# Variants of a minibinder against a SiaC family protein

The target is a SiaC family regulatory phosphoprotein domain-containing protein.

Target sequence: MDYFRKATATSPAVIMDAQYQSVLIKGSSTCINMDEYGSVLKVIQVQLNRGNYSDVNIKLSHFNTRAAKALLLLFKSIKTSNKSIAINWVYDKSNEEMKQMGQDYSDLLEMEFNFSCN

Starting binder: MTLKEAMEEIIETFGDQKLTAYEKAKKIHDLGKKMRKATKDKEGKKTYKEKAKQLKGLAKLFKAGEVTKENIIKFEYAAVRVLLMYYKISQ

Backbone model:
Amino acid sequence: MDYFRKATATSPAVIMDAQYQSVLIKGSSTCINMDEYGSVLKVIQVQLNRGNYSDVNIKLSHFNTRAAKALLLLFKSIKTSNKSIAINWVYDKSNEEMKQMGQDYSDLLEMEFNFSCN
Amino acid sequence: MTLKEAMEEIIETFGDQKLTAYEKAKKIHDLGKKMRKATKDKEGKKTYKEKAKQLKGLAKLFKAGEVTKENIIKFEYAAVRVLLMYYKISQ
């Protein structure tokens, strides 16, 4: 089952492609409304549990503390599922702070992330 | 107040668009007092004091009217790193 959410000024695009077994979260996440993020996070978690996805691709240029919690909960749910899902953290070469944030998540959760730059 | 409760209040405070940067800093200062009383972890106390001081310093720039795109981005990065640190020590 496919899922698509268009990016807004304050939230990323979310694309879940069952054919390619891939999830993409792309853009900027400055979530204003916690209910909106709760709904999106729940859809992603349900689809990851029902489907057979092999990777989650994070291509965020910026995110705030609300989005950071949403990402933390998403990554924790992936770890506890015991599914073999690769986390690909994609950052802009000029954005060393974004790379460091991916490393912080990887260290915190004791999860191996794949890092690449655009 | 537990560390988990303080972490949740930090998240809600930084995400509350109705609060100025100064008001956010005041809430974090008040939380810092409560957290220092509640925590038994000596390293947690030291780490919290350092990060809370860092956030308070950034919020002083906002109170002084120095709200630039660069400082907003630095504020968000610092806040995210403090949040991740609190989640780590609450495990």

Every structure and binding outcome here comes from computation rather than experiment.

## Mutant 1

The binder's fourth helix takes three replacements: A to E at position 79, V to F at position 80 and Y to R at position 87. The starting design has no reliable placement on the target, so its contacts are unknown. With that design as the baseline, the trio lowers predicted affinity. The mutant's placement is also uncertain, leaving the decline unexplained.

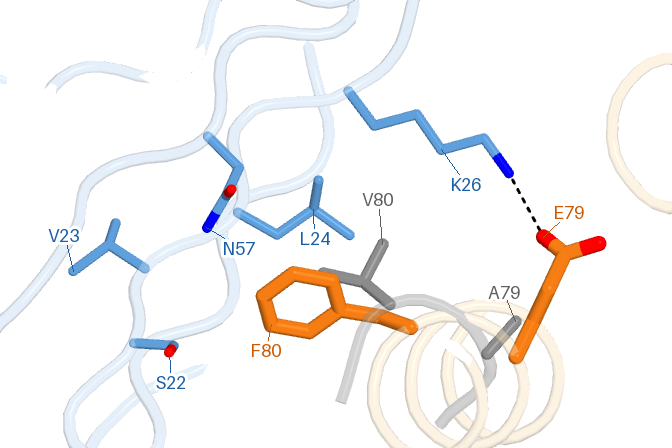
V to F at 80 and A to E at 79, with the old binder overlaid on the new pose: old side chains gray, new ones orange, and target S22, V23, L24, K26 and N57 blue. Here and below, any dashes link polar atoms that lie close in one sampled model; only those that persist from model to model count as bonds in the text.

## Mutant 2

L to V at position 84 shortens a fourth-helix side chain whose partners are unknown. Relative to the baseline, it is predicted to disfavor complex formation. Neither model offers trustworthy contacts to explain why.

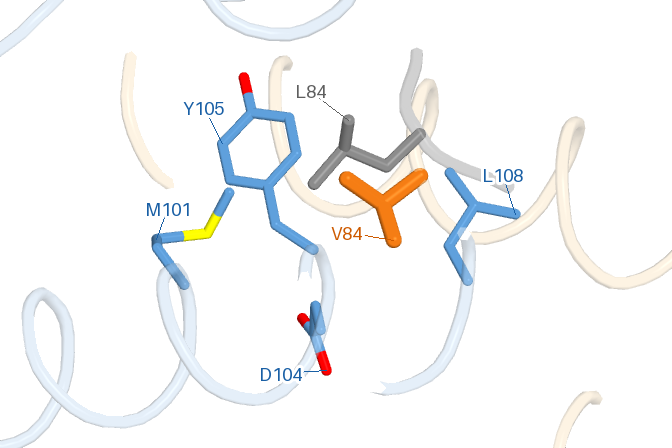
L to V at 84, with target M101, D104, Y105 and L108.

## Mutant 3

Y to F at position 48, in the third helix, joins E to L at position 76 and Y to N at position 77, in the fourth. The old contacts are again unknown. With these in place, the target is predicted to be engaged far better, and this mutant becomes the baseline.

L76 lies against target T30, I32, F63 and N64, and N77 against target E97 and M101, while F48 makes no consistent contact. Leucine plausibly suits that partly hydrophobic loop surface better than charged glutamate, but no replacement can be credited alone.

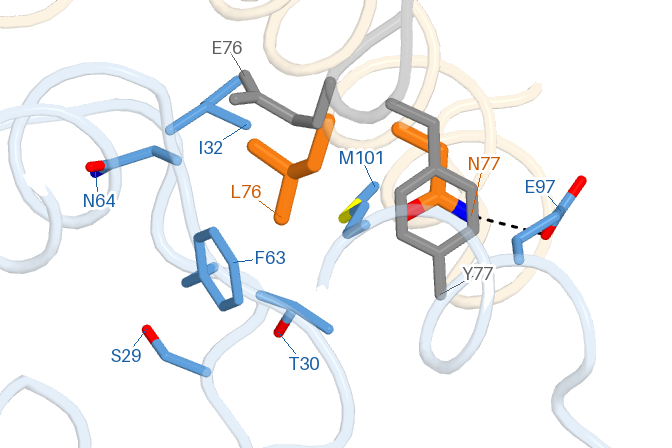
E to L at 76 and Y to N at 77, with target T30, I32, F63, N64, E97 and M101.

## Mutant 4

I to G at position 10 removes a first-helix side chain that grazes target T65. Predicted binding improves, making this the baseline.

G10 has no lasting contact, but binder Q17 now meets target I32, and binder R81 meets target Q100. Binder F14 leaves target I32, and binder K24 loses hydrogen bonds to target N33 and the I32 backbone. The benefit may be indirect, with the first helix settling differently.

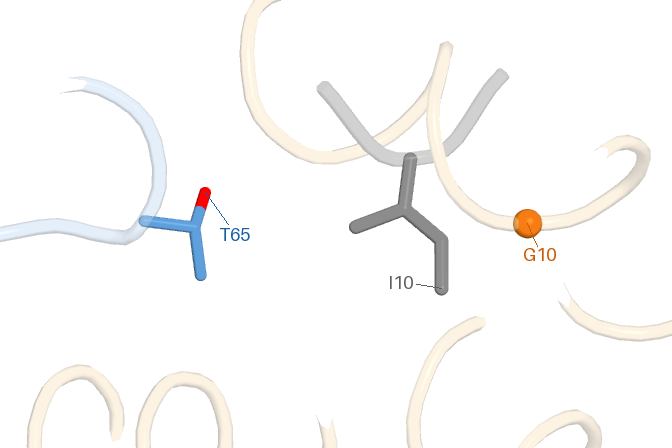
I to G at 10, with target T65.

## Mutant 5

This mutant combines N to Y at position 77, L to A at position 84 and Q to I at position 91. N77 contacts target E97 and M101, and L84 sits against target M101, D104 and Y105. Q91, the binder's last residue, touches target L108 and hydrogen-bonds to its backbone.

Together they sharply lower predicted affinity, and the baseline stays. No dependable binding arrangement remains. Crowding at 77, lost packing at 84 or a missing hydrogen bond at 91 could each contribute.

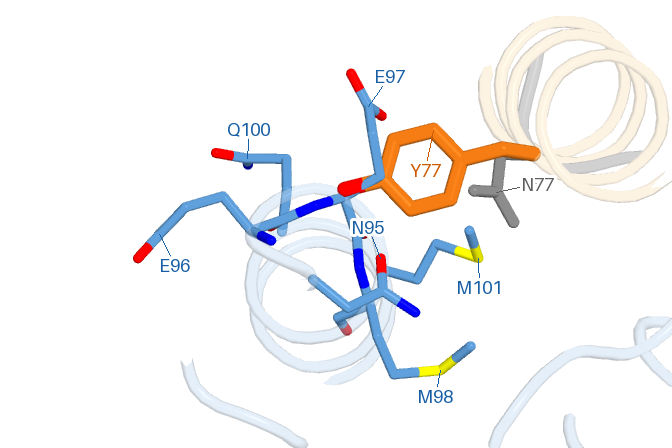
N to Y at 77, overlaid on the baseline pose, with target N95, E97, M98 and M101.

## Mutant 6

I to P at position 11 and Q to Y at position 54 alter first- and third-helix residues with no regular target partner. Alongside them, Q to S at position 91 shortens the residue that reaches target L108. In the model, the set strongly disfavors complex formation, and it is dropped.

S91 only brushes target L108, without the hydrogen bond, and binder L84 loses target M101. Binder L3, A6 and M7 gain contacts with target L73, K69 and M34, respectively, perhaps because proline distorts the first helix.

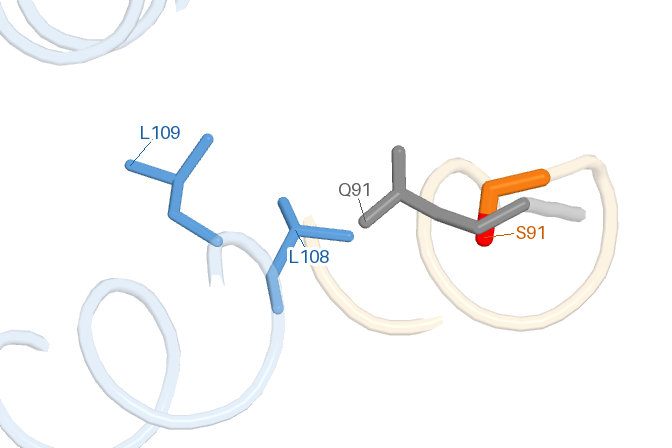
Q to S at 91, with target L108 and L109.

## Mutant 7

The replacements are R to N at position 81, L to K at position 84 and Q to M at position 91. R81, in the fourth helix, forms salt bridges with target E97 and D104 and rests on Q100 and M101. Binder L84 covers target M101, D104 and Y105, and binder Q91 holds target L108.

With these in place, modelled engagement is far worse, so the baseline stands. The binder has no clear placement, possibly because it gives up salt bridges while putting charge on a largely nonpolar patch.

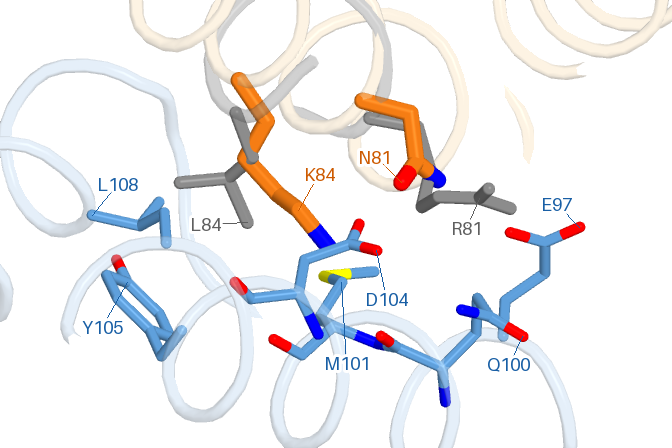
R to N at 81 and L to K at 84, overlaid on the baseline pose, with target E97, M101, D104 and Y105.

## Mutant 8

K to N at position 51 replaces a third-helix lysine that forms a salt bridge with target E97. Predicted binding deteriorates, and lysine stays. N51 makes no consistent contact, and binder R81 loses its D104 salt bridge and its Q100 and M101 packing on the target. Binder N77 gains a hydrogen bond to target E97, apparently a poor substitute for the charge pairing.

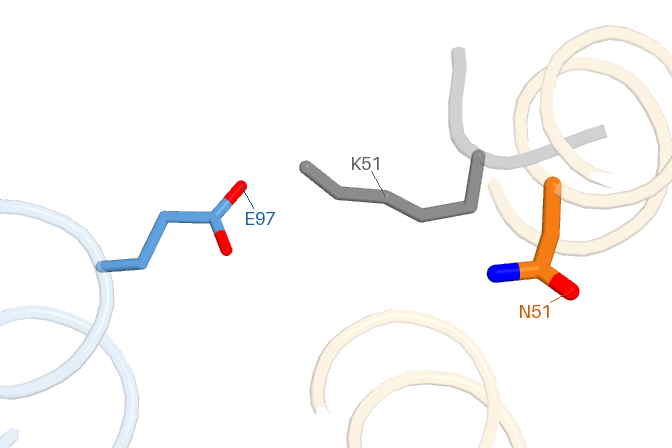
K to N at 51, with target E97.

## Mutant 9

R to S at position 81 alters just the arginine that bridges target E97 and D104. It greatly lowers predicted affinity and is not kept. Serine merely skims target M101, and binder L84 loses target D104. This acidic stretch probably needs a long, positive side chain.

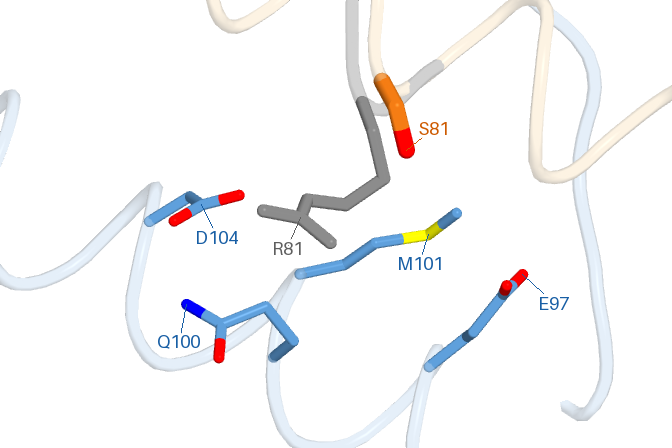
R to S at 81, with target E97, Q100, M101 and D104.

## Mutant 10

F to E at position 14, in the first helix, accompanies A to G at position 79, in the fourth. F14 rests on target T65, which binder A79 just grazes. Relative to the baseline, the pair is predicted to strongly favor complex formation, and both are carried forward.

E14 lies against target N64 and T65, hydrogen-bonding to the threonine's side chain and backbone. Binder I11 gains packing and a backbone hydrogen bond with target R66, while binder G79 still only grazes target T65. Glutamate can accept hydrogen bonds that phenylalanine cannot, a likely advantage, although glycine's share cannot be separated.

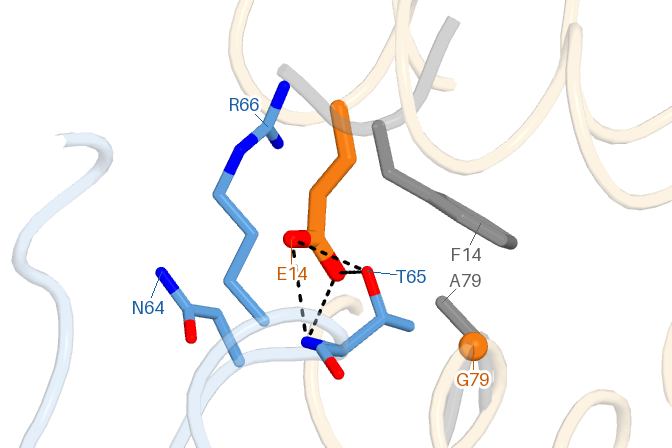
F to E at 14 and A to G at 79, with target N64, T65 and R66.

## Mutant 11

E to L at position 12 is paired with L to R at position 84. E12, in the first helix, lightly touches target R66, and binder L84 covers target M101, D104 and Y105. With both in place, the target is expected to be engaged far worse, and neither is kept. No reliable complex emerges. Arginine may fit the leucine's site poorly despite the nearby aspartate.

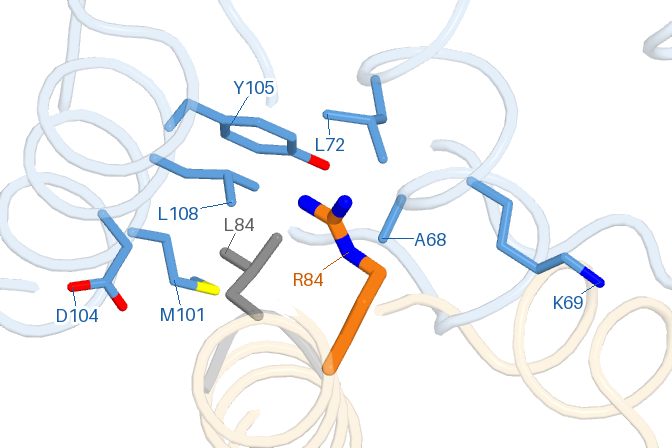
L to R at 84, overlaid on the baseline pose, with target M101, D104, Y105 and L108.

## Mutant 12

Here K to R at position 51 joins N to V at position 77 and Y to R at position 87. K51 pairs with target E97. Binder N77 hydrogen-bonds to target N95 and touches E97 and M101, while binder Y87 lies across target K69, L72 and L108.

Predicted binding deteriorates sharply, and the baseline holds. The mutant cannot be placed with confidence. Arginine near target K69 and the loss of asparagine's hydrogen bond are both plausible causes.

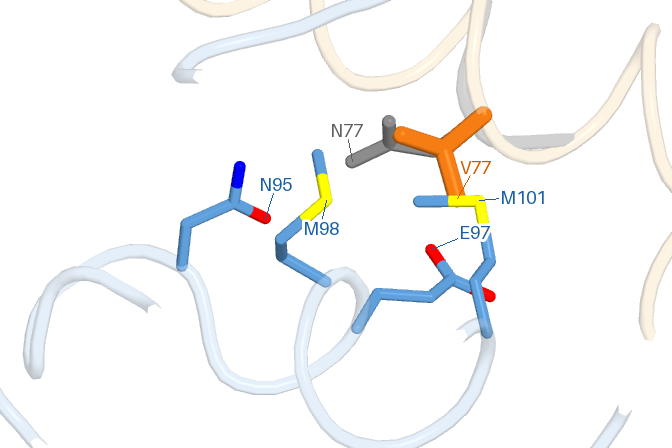
N to V at 77, overlaid on the baseline pose, with target N95, E97, M98 and M101.

## Mutant 13

R to K at position 81 changes the residue spanning target E97, Q100, M101 and D104. Predicted affinity stays about at baseline, and arginine is retained. Lysine keeps the packing on target M101 and the salt bridge to D104, while binder N77 gains a hydrogen bond to target E97. Set beside serine's result, this suggests that charge and reach matter more than arginine itself.

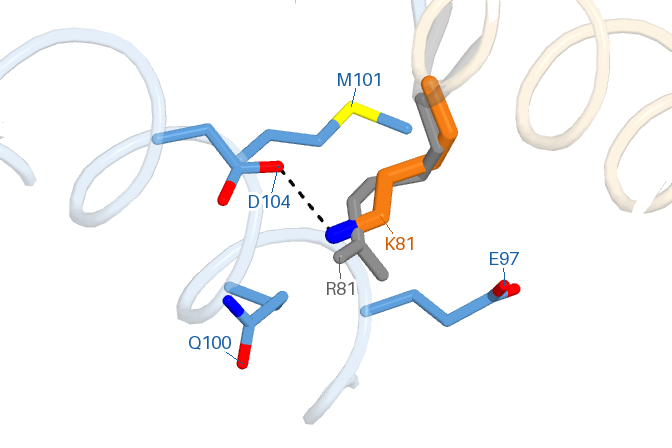
R to K at 81, with target E97, Q100, M101 and D104.

## Mutant 14

L to F at position 84 puts an aromatic ring where leucine meets target M101, D104 and Y105. In the model it strongly disfavors complex formation, so leucine stays. No convincing bound arrangement remains. Hydrophobicity alone seems insufficient, and the ring may be too bulky.

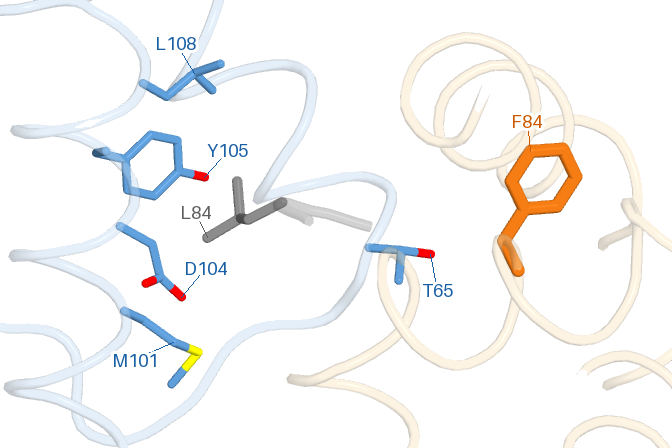
L to F at 84, overlaid on the baseline pose, with target M101, D104, Y105 and L108.

## Mutant 15

G to S at position 15, in the first helix, comes with Y to E at position 87. G15 brushes target I32 and R66, and binder Y87 covers target K69, L72 and L108. With these in place, predicted engagement is far worse, and both are dropped.

E87 forms a salt bridge with target K69 and still touches both leucines, but S15 has no stable partner. Binder I11 loses target R66, and binder E14 loses target N64. The new salt bridge may not repay placing charge against leucines and disturbing the first helix.

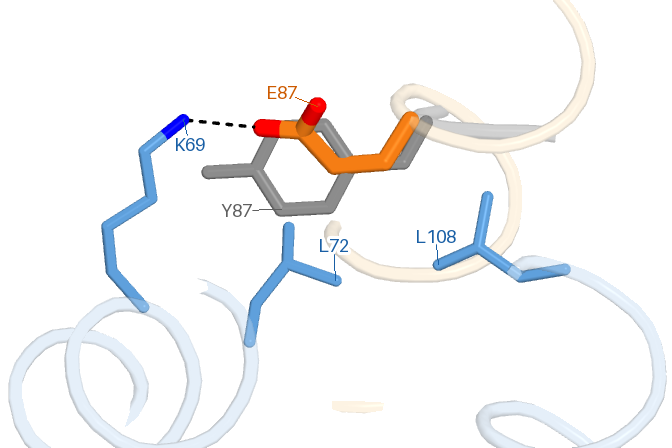
Y to E at 87, with target K69, L72 and L108.

## Mutant 16

L to Q at position 84 puts a polar side chain of similar size where leucine contacts target M101, D104 and Y105. Computed binding deteriorates steeply, leaving the baseline unchanged. The binder's placement becomes uncertain, suggesting that the site needs nonpolar character as well as a suitable size.

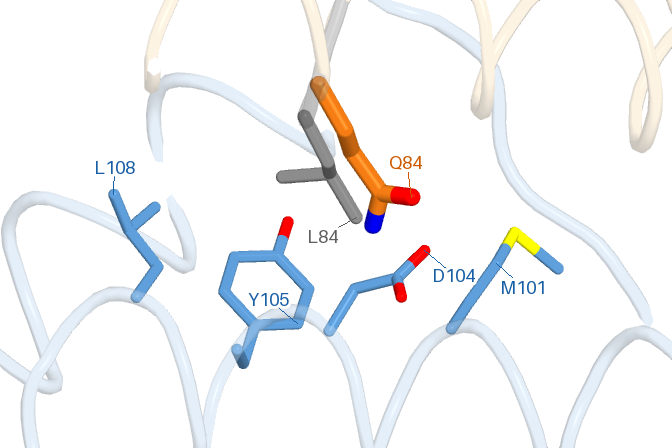
L to Q at 84, overlaid on the baseline pose, with target M101, D104, Y105 and L108.

## Mutant 17

The fourth helix takes V to I at position 80 and L to M at position 83. V80 nestles among target F63, N64, T65, A68 and M101, and binder L83 touches target T65. The pair greatly lowers predicted affinity and is not kept.

I80 keeps the same partners and M83 adds target A68. However, the backbone hydrogen bond with target R66 moves from binder I11 to E12, and binder E14 loses target N64. Extra bulk or length may be nudging the first helix out of position.

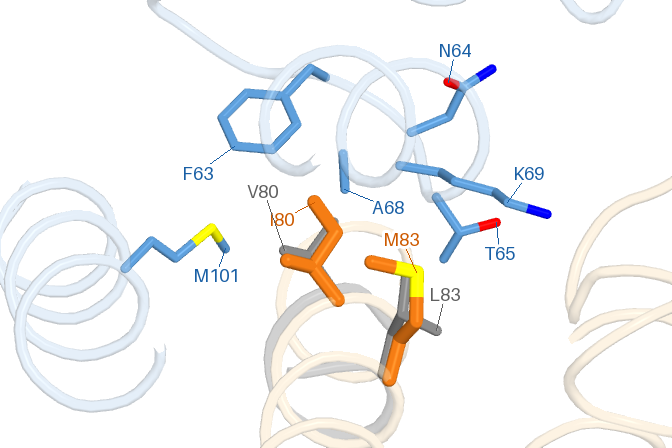
V to I at 80 and L to M at 83, with target F63, N64, T65, A68 and M101.

## What this target wants from a binder

The best design is mutant 10, predicted to bind far better than the start. It accumulates the replacements of mutants 3, 4 and 10, giving G10, E14, F48, L76, N77 and G79.

Final binder: MTLKEAMEEGIETEGDQKLTAYEKAKKIHDLGKKMRKATKDKEGKKTFKEKAKQLKGLAKLFKAGEVTKENIIKFLNAGVRVLLMYYKISQ

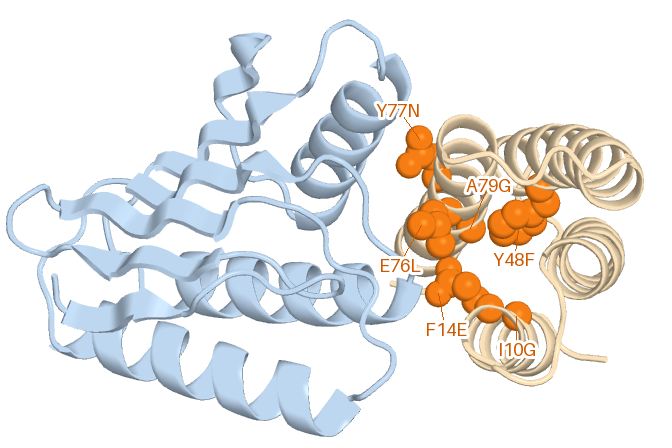
The final complex, with the target pale blue, the binder pale orange and side chains that differ from the start as orange spheres.

The predictions favor an interface carried by closely fitted side chains on the binder's fourth helix. Compact V80 sits between the target's F63 to A68 stretch and M101, and aromatic Y87 covers target K69, L72 and L108. Binder I73, L76 and L83 add packing on target H62, N64 and T65, respectively. The clearest preference is for leucine at position 84, against target M101, D104 and Y105, where valine, phenylalanine and glutamine each fare worse as single replacements.

Around that core, the predictions favor long, positive side chains at binder positions 51 and 81, facing target E97 and D104. Arginine and lysine serve about equally at 81. The favored design also has hydrogen bonds from binder E14, N77 and Q91 to target T65, N95 and the L108 backbone, respectively, although none of these positions is tested alone.

The models argue against short, neutral residues at 51 and 81 and, on evidence from combined replacements, against charge at 87 or extra bulk and length at 80 and 83. An added contact is no guarantee of better predicted binding, particularly when the first helix loses contacts with target N64 and R66.